The target is a DUF6933 domain-containing protein: MKRTKIHTTKKLQKLVKKLISTDQNHDSGKLGKWNGTVFYVDRKKCWLLTNGLTKYNVILTDIKASDLTNIDSIFKESFFGQLVYDGIITDFEKLDLIIGQLEFLPTDNDRKTTGYQNHRLRDLDWWKYEFGSLENMPIKDLTNRLNTSPIHIGKGHKTSDYTDSIKEMEKLLAE

The starting design is a 64-residue minibinder: MTLKEKVLKMIDNYKSYTYEQFEALFRDVEAYLEANAGNAQSKEYIRFATALQFIKLQLAKLAQ

Predicted structure:
Amino acid sequence: MKRTKIHTTKKLQKLVKKLISTDQNHDSGKLGKWNGTVFYVDRKKCWLLTNGLTKYNVILTDIKASDLTNIDSIFKESFFGQLVYDGIITDFEKLDLIIGQLEFLPTDNDRKTTGYQNHRLRDLDWWKYEFGSLENMPIKDLTNRLNTSPIHIGKGHKTSDYTDSIKEMEKLLAE
Amino acid sequence: MTLKEKVLKMIDNYKSYTYEQFEALFRDVEAYLEANAGNAQSKEYIRFATALQFIKLQLAKLAQ
């Protein structure tokens, strides 16, 4: 039933404190774990969720305490919408089962993934300034820009030494 | 507005869409997919095929 682990920064952990699990015996499903953090636009709490295997990003906007009872559905709708936006083919009924329910955990100290998130948060800070308000921010398009940002994987600086989160998520979902 | 623009607008605003708006978009996307089955590997076809699944989920949610 619990299929998708979300490791939280201290900022996010405070917001989901009553949902934090200490059970570490569950393996993550096919998608692996995500790292979650919080950023603010117009004093509204937004979550940045980054997949550990692919560095694929999903943004949940304006999450209130009352939304936590539906957080699984909110995540799935936002993730599926982002997959449509990014042009990734998959079977959403199967993916819904693979995701299952969300499990919130303390930090896993994955500095690589959280480092990627911190860099993405700087881009989001820039865009908050550019667009002026959450209502004006084209969230799916901005997240697409995050998901197309180059990730260096090779030893040189040739095209083959780079990937992006969309390519990696496509590979993962195709397996 | 192009079908691509309609789908992307729906993705950004789906929480405010009615059942009837999703049905109309479903028909438009389905017609595109039928007419373009010969080019099913294109990124545009893939986006619309995936969008159809998203619309089905929204229709099911609103029907309850």

The site centres on a target helix bearing E77, F80, G81, V84 and Y85, the following loop from G87 to D91, and F92 just beyond it. Binder helix 1 lies against target Y85 and reaches K140, while helix 3 covers the loop and both phenylalanines. All structures and outcomes here come from computation, and none was measured in an experiment. Each trial is compared with the reference, the best design up to that point.

## Trial 1: V7E+T50I

Binder V7 grazes target V84, while T50 contacts V84 and F92 and hydrogen-bonds to the I88 backbone. The pair is predicted to be very harmful. E7 stays marginal, I50 shifts to target F80 and I89, and binder Q53 and F54 stop packing against F92. Losing the threonine hydroxyl may unsettle helix 3, though neither change is tested alone.

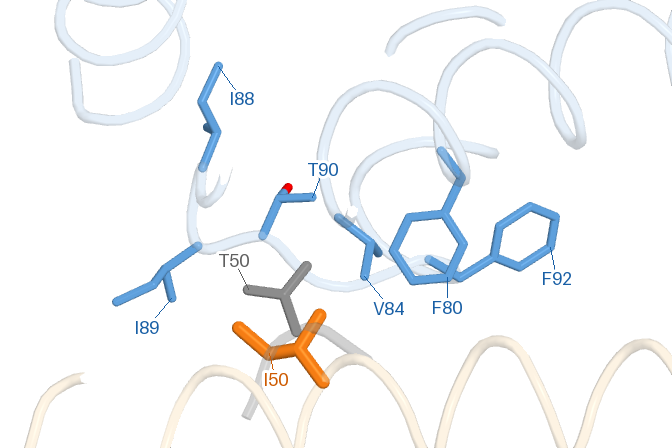
T50I near target F80, I88, I89 and F92, with the old side chain gray, the new one orange and target residues blue. In every panel, a dashed line is a polar contact in that particular model; the discussion ignores those that don't recur across predictions.

## Trial 2: I11Y

Binder I11 sits among target G81, V84, Y85 and K140. With tyrosine, the design is predicted to bind far worse. It cannot be placed reliably on the target, perhaps because the ring is too large for this space.

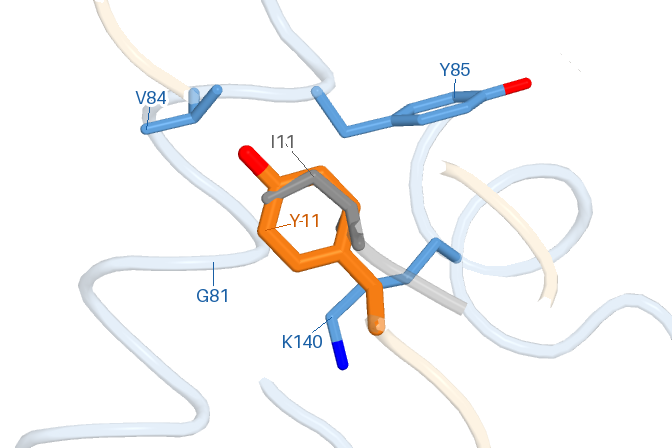
I11Y with target G81, V84, Y85 and K140.

## Trial 3: I11T+F54I

Binder I11 and F54 both touch target G81, and F54 also meets F80 and F92. This variant is a much poorer predicted binder, with no dependable bound arrangement. Lost aromatic packing is a plausible cause, but the polar threonine could also contribute.

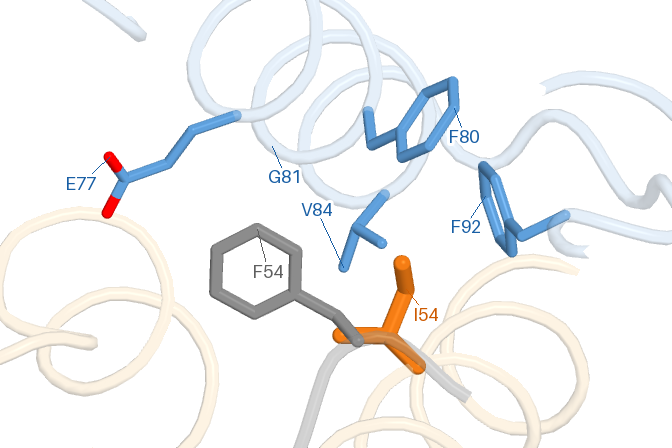
F54I with target F80, G81, V84 and F92.

## Trial 4: I11A

Alanine trims the binder side chain lying against target G81, V84, Y85 and K140. The change is expected to enhance affinity greatly and enters the reference. A11 touches only Y85, but binder D12 gains contact with target P138 and a hydrogen bond to the I139 backbone, and binder Q58 bonds to E77. A smaller residue probably lets helix 1 settle closer.

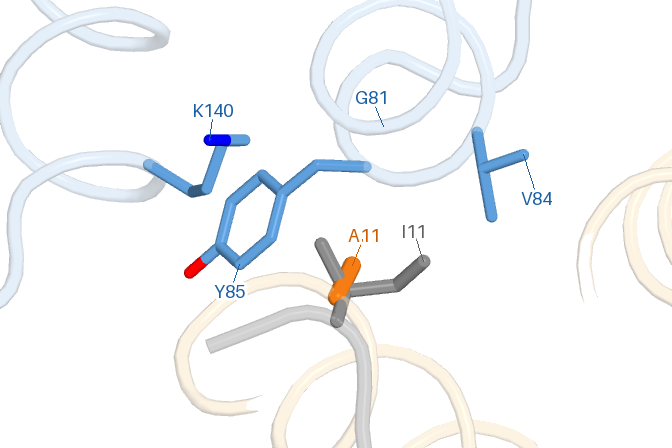
I11A with target G81, V84, Y85 and K140.

## Trial 5: D12R

Binder D12 rests against target P138 and K140 and hydrogen-bonds to the backbone of I139 and K140. Arginine is predicted to be highly damaging. R12 retains only the packing with K140. Unlike a carboxylate, its side chain cannot accept hydrogen bonds from backbone amides, and the lysine may also repel it.

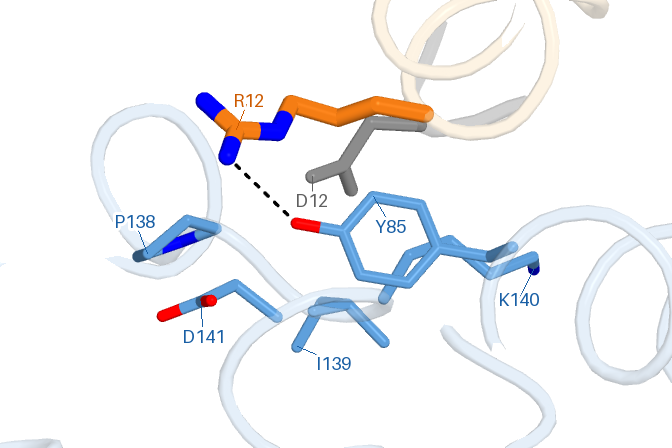
D12R with target P138, I139 and K140.

## Trial 6: Y14D

Binder Y14, on helix 1, leans on target E77. Aspartate is predicted to be helpful and is carried forward. D14 forms a salt bridge with target K140, the binder's A11 backbone bonds to that same lysine, and binder K15 bonds to target T61. A short polar residue appears to suit the surroundings of K140 better than a bulky ring.

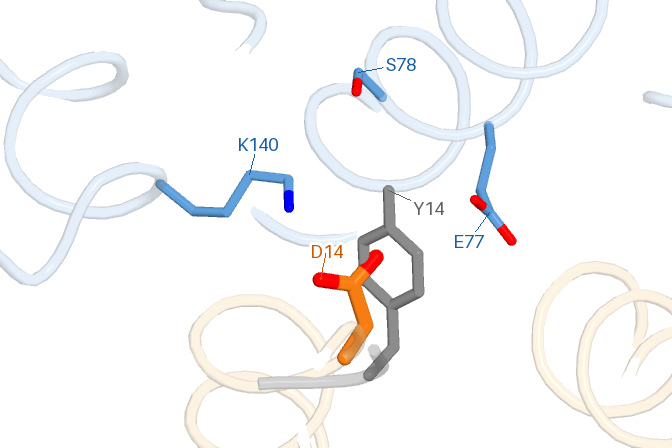
Y14D with target E77, S78 and K140.

## Trial 7: D12E+I46Q

Binder D12 bonds to the target backbone at I139 and K140, while I46 on helix 3 touches target I89. Together the changes are predicted to be advantageous, and both join the reference. E12 adds a bond to the D141 backbone, and Q46 still touches I89. Binder R47 and T50 gain loop contacts, although K15 and Q53 each lose a backbone bond. Glutamate's longer reach may explain the gain, but its effect cannot be separated from that of I46Q.

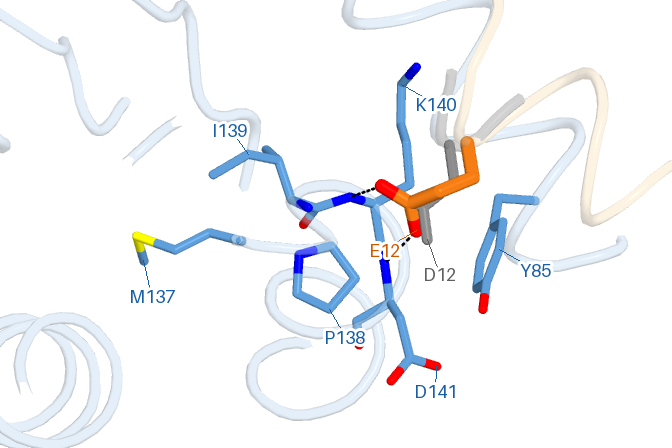
D12E with target P138, I139, K140 and D141.

## Trial 8: K61Y

Binder K61, near the end of helix 3, forms a salt bridge with target E77. Tyrosine is predicted to be harmless but no better, so the reference stands. Y61 only brushes E77, while binder Q53 regains its bond to the target T90 backbone. The salt bridge seems dispensable or compensated.

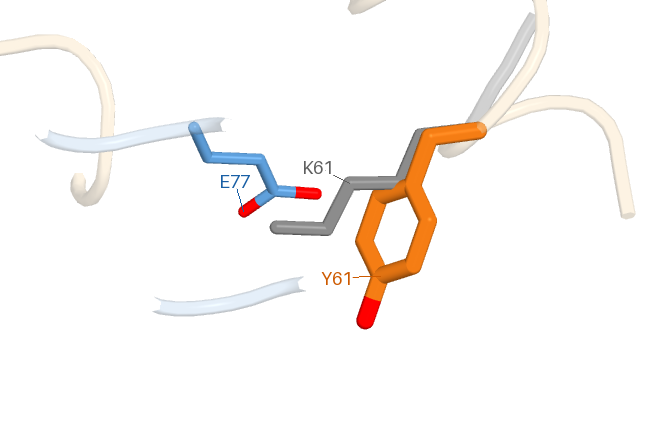
K61Y with target E77.

## Trial 9: Q46K

Binder Q46 lies against target I89. With lysine the design is predicted to bind about equally well, and Q46 stays. K46 makes the same contact, probably through the methylene groups that both side chains offer.

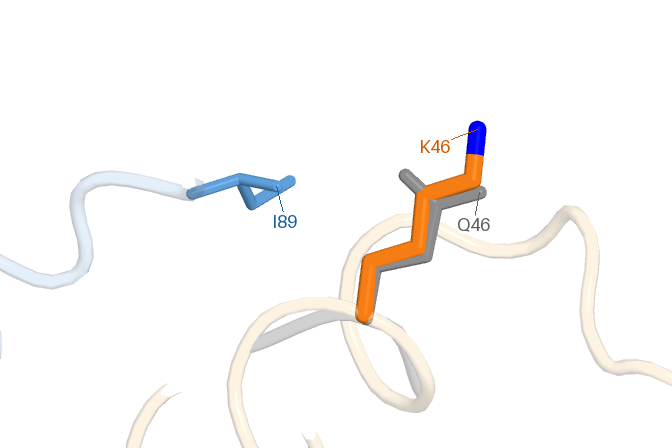
Q46K with target I89.

## Trial 10: A24E+K43E

Binder A24 on helix 2 has no lasting target contact, and K43 on helix 3 touches target I89. Expected affinity is essentially unchanged, and neither change is kept. E24 stays off the interface and E43 still meets I89, suggesting that charge matters little to this contact.

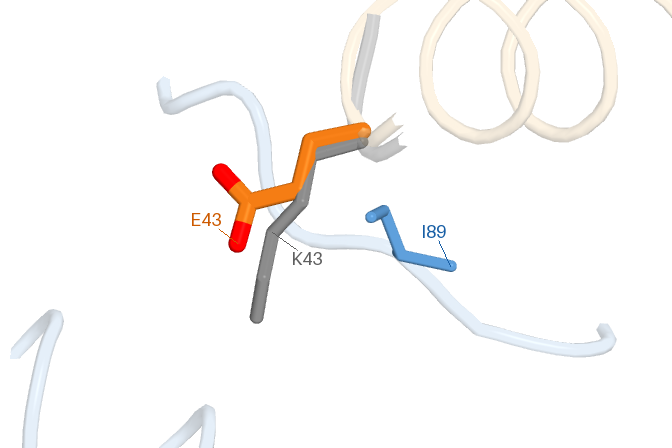
K43E with target I89.

## Trial 11: A11W+E12Y

Binder A11 nestles against target Y85, and E12 bonds to the backbone from I139 to D141. The pair is expected to reduce affinity sharply, and no reliable complex emerges. Crowding at position 11 and loss of the carboxylate at 12 are both plausible causes.

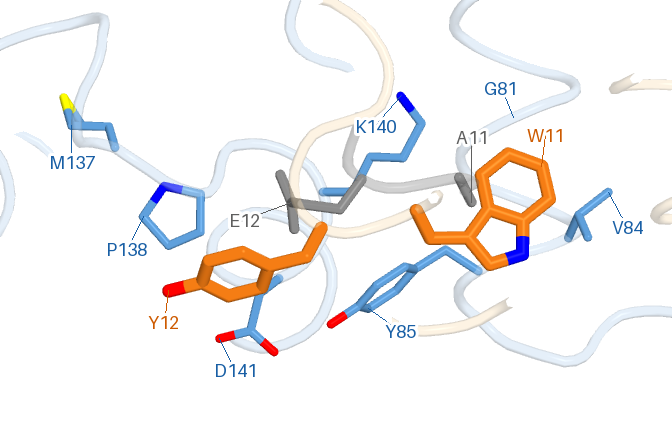
A11W+E12Y with target V84, Y85, P138, K140 and D141.

## Trial 12: Q21E+F22L

Binder Q21 and F22 sit on helix 2, without steady contact with the target. The changes are predicted to be tolerated, with no gain, and are not adopted. Neither new residue engages the target, which probably explains the indifference.

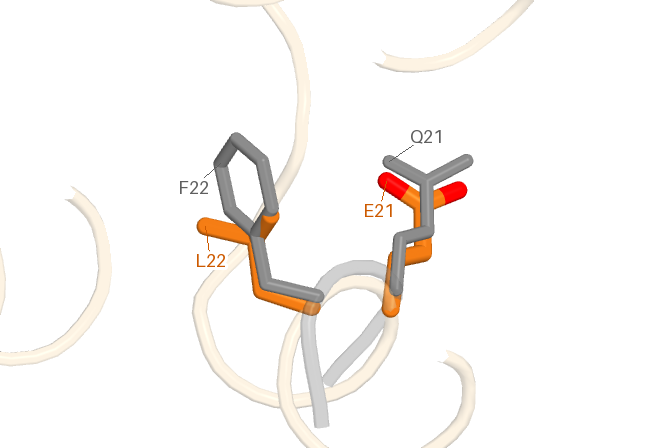
Q21E+F22L, with no target residue near enough to draw.

## Trial 13: L8Y

Binder L8, on helix 1, contacts target Y85. The tyrosine variant is a comparable predicted binder, so leucine remains. Y8 also rests on Y85, where an aromatic partner apparently offers no more than an aliphatic one.

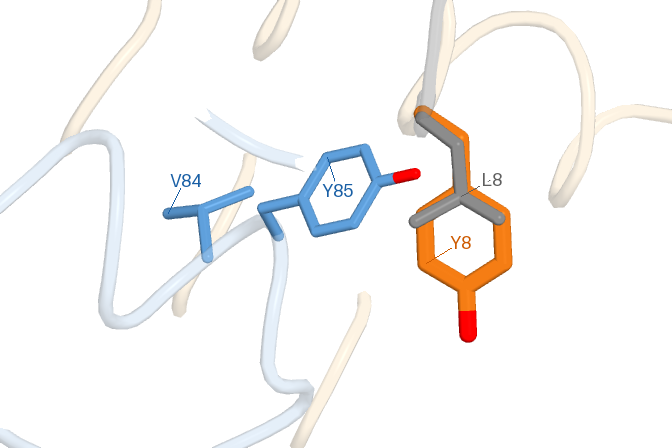
L8Y with target V84 and Y85.

## Trial 14: D14N

Binder D14 pairs its charge with target K140. Asparagine is predicted to be harmless, without displacing the reference. N14 hydrogen-bonds to K140 instead. The benefit of Y14D therefore seems to come from a short polar side chain, or from removing the ring, more than from charge.

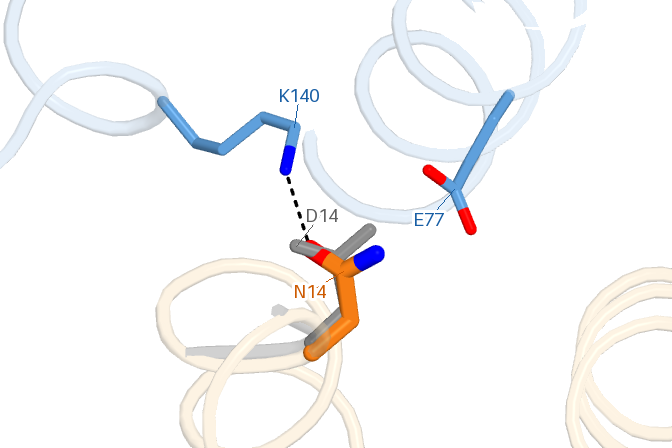
D14N with target E77 and K140.

## Trial 15: K15L+R47E

Binder K15 hydrogen-bonds to target T61, while R47 bonds to the G87 backbone and lies along G87 and I89. The variant is predicted to bind neither better nor worse and is set aside. Both bonds disappear, as does binder K43's contact with I89, but E47 keeps the loop packing. These hydrogen bonds appear to add little.

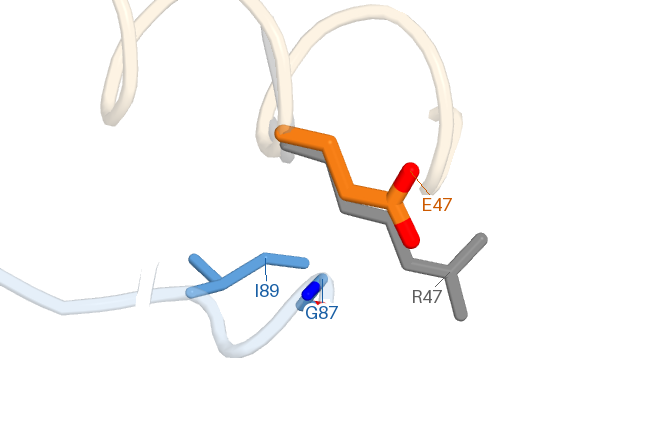
R47E with target G87 and I89.

## Trial 16: L57M

Binder L57, on helix 3, sits against target F80. Methionine is predicted to be tolerated, and the reference keeps leucine. M57 reaches F92 as well as F80, yet the added contact brings no clear advantage. Either hydrophobic side chain seems adequate.

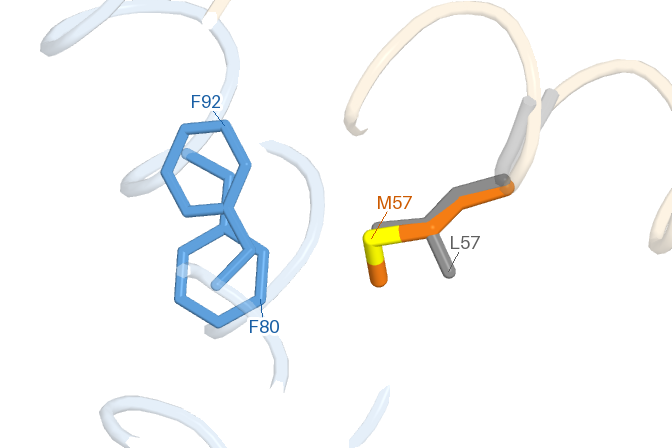
L57M with target F80 and F92.

## Trial 17: Q53V

Binder Q53 hydrogen-bonds to the backbone of target F92. Valine is expected to leave affinity about where it is and is not retained. V53 packs against F92, and binder T50 loses its packing with target T90. Nonpolar contact may make up for the missing bond.

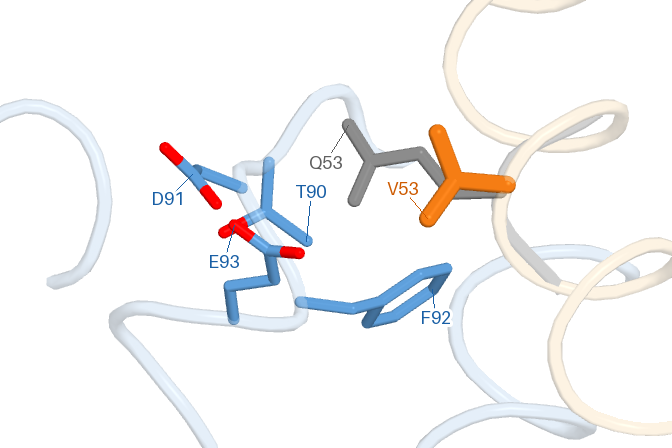
Q53V with target T90, D91, F92 and E93.

## Trial 18: A11W+Q53L

Binder A11 touches target Y85 and bonds through its backbone to K140, while Q53 bonds to the F92 backbone. The combination is predicted to be severely damaging, leaving no trustworthy placement. Since position 53 accepts valine and position 11 fares badly with tyrosine, tryptophan is the likelier cause, though it is not isolated.

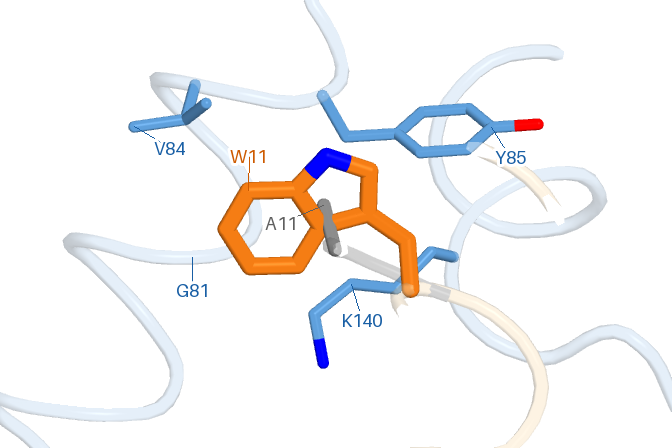
A11W with target G81, V84, Y85 and K140.

## Trial 19: L8M

Binder L8 presses against the ring of target Y85. Methionine is predicted to be harmless but brings no improvement, leaving the reference unchanged. M8 preserves the contact, as tyrosine does, so this position seems to accept varied hydrophobic shapes.

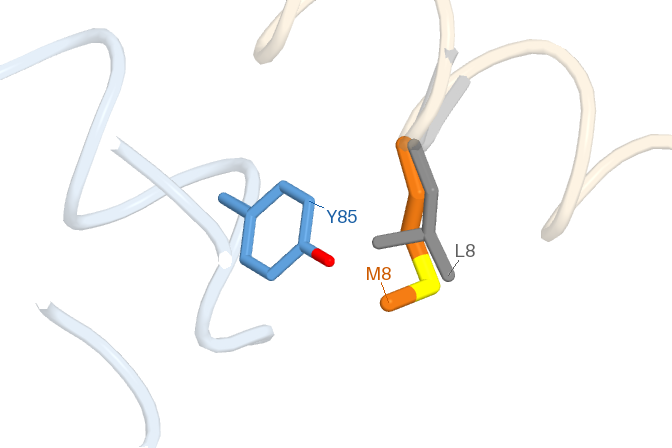
L8M with target Y85.

## The best design

The best design carries I11A+D12E+Y14D+I46Q: MTLKEKVLKMAENDKSYTYEQFEALFRDVEAYLEANAGNAQSKEYQRFATALQFIKLQLAKLAQ

It is predicted to bind far better than the start, and its interface is modelled with confidence.

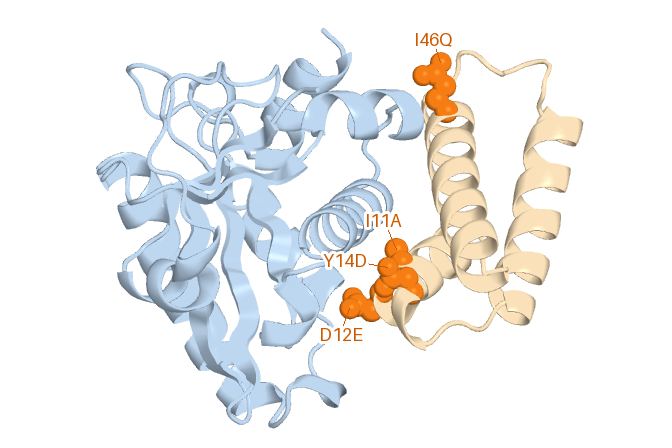
The whole final complex, with the target pale blue, the binder pale orange and the side chains of I11A+D12E+Y14D+I46Q as orange spheres.

## What the target wants

The predictions favor a close fit between binder helix 1 and the target surface around Y85 and K140. Binder position 11 does best with a very small side chain, alanine. Position 12 favors a carboxylate facing the target backbone from I139 to D141, with glutamate reaching furthest. Position 14 favors a short polar partner for K140, either aspartate or asparagine. At position 8, leucine, methionine and tyrosine all serve against Y85.

On helix 3, the favored design keeps T50 hydrogen-bonded to the target loop and F54 against target F80, G81, V84 and F92, although the evidence for both comes from paired changes. Leucine or methionine at 57 covers F80. Binder positions 15, 43, 46, 47, 53 and 61 accept the alternatives seen in the neutral trials, as do 21, 22 and 24 away from the interface.

The predictions argue most clearly against bulky rings at binder position 11 and arginine at 12, and they suggest caution before replacing T50 or F54.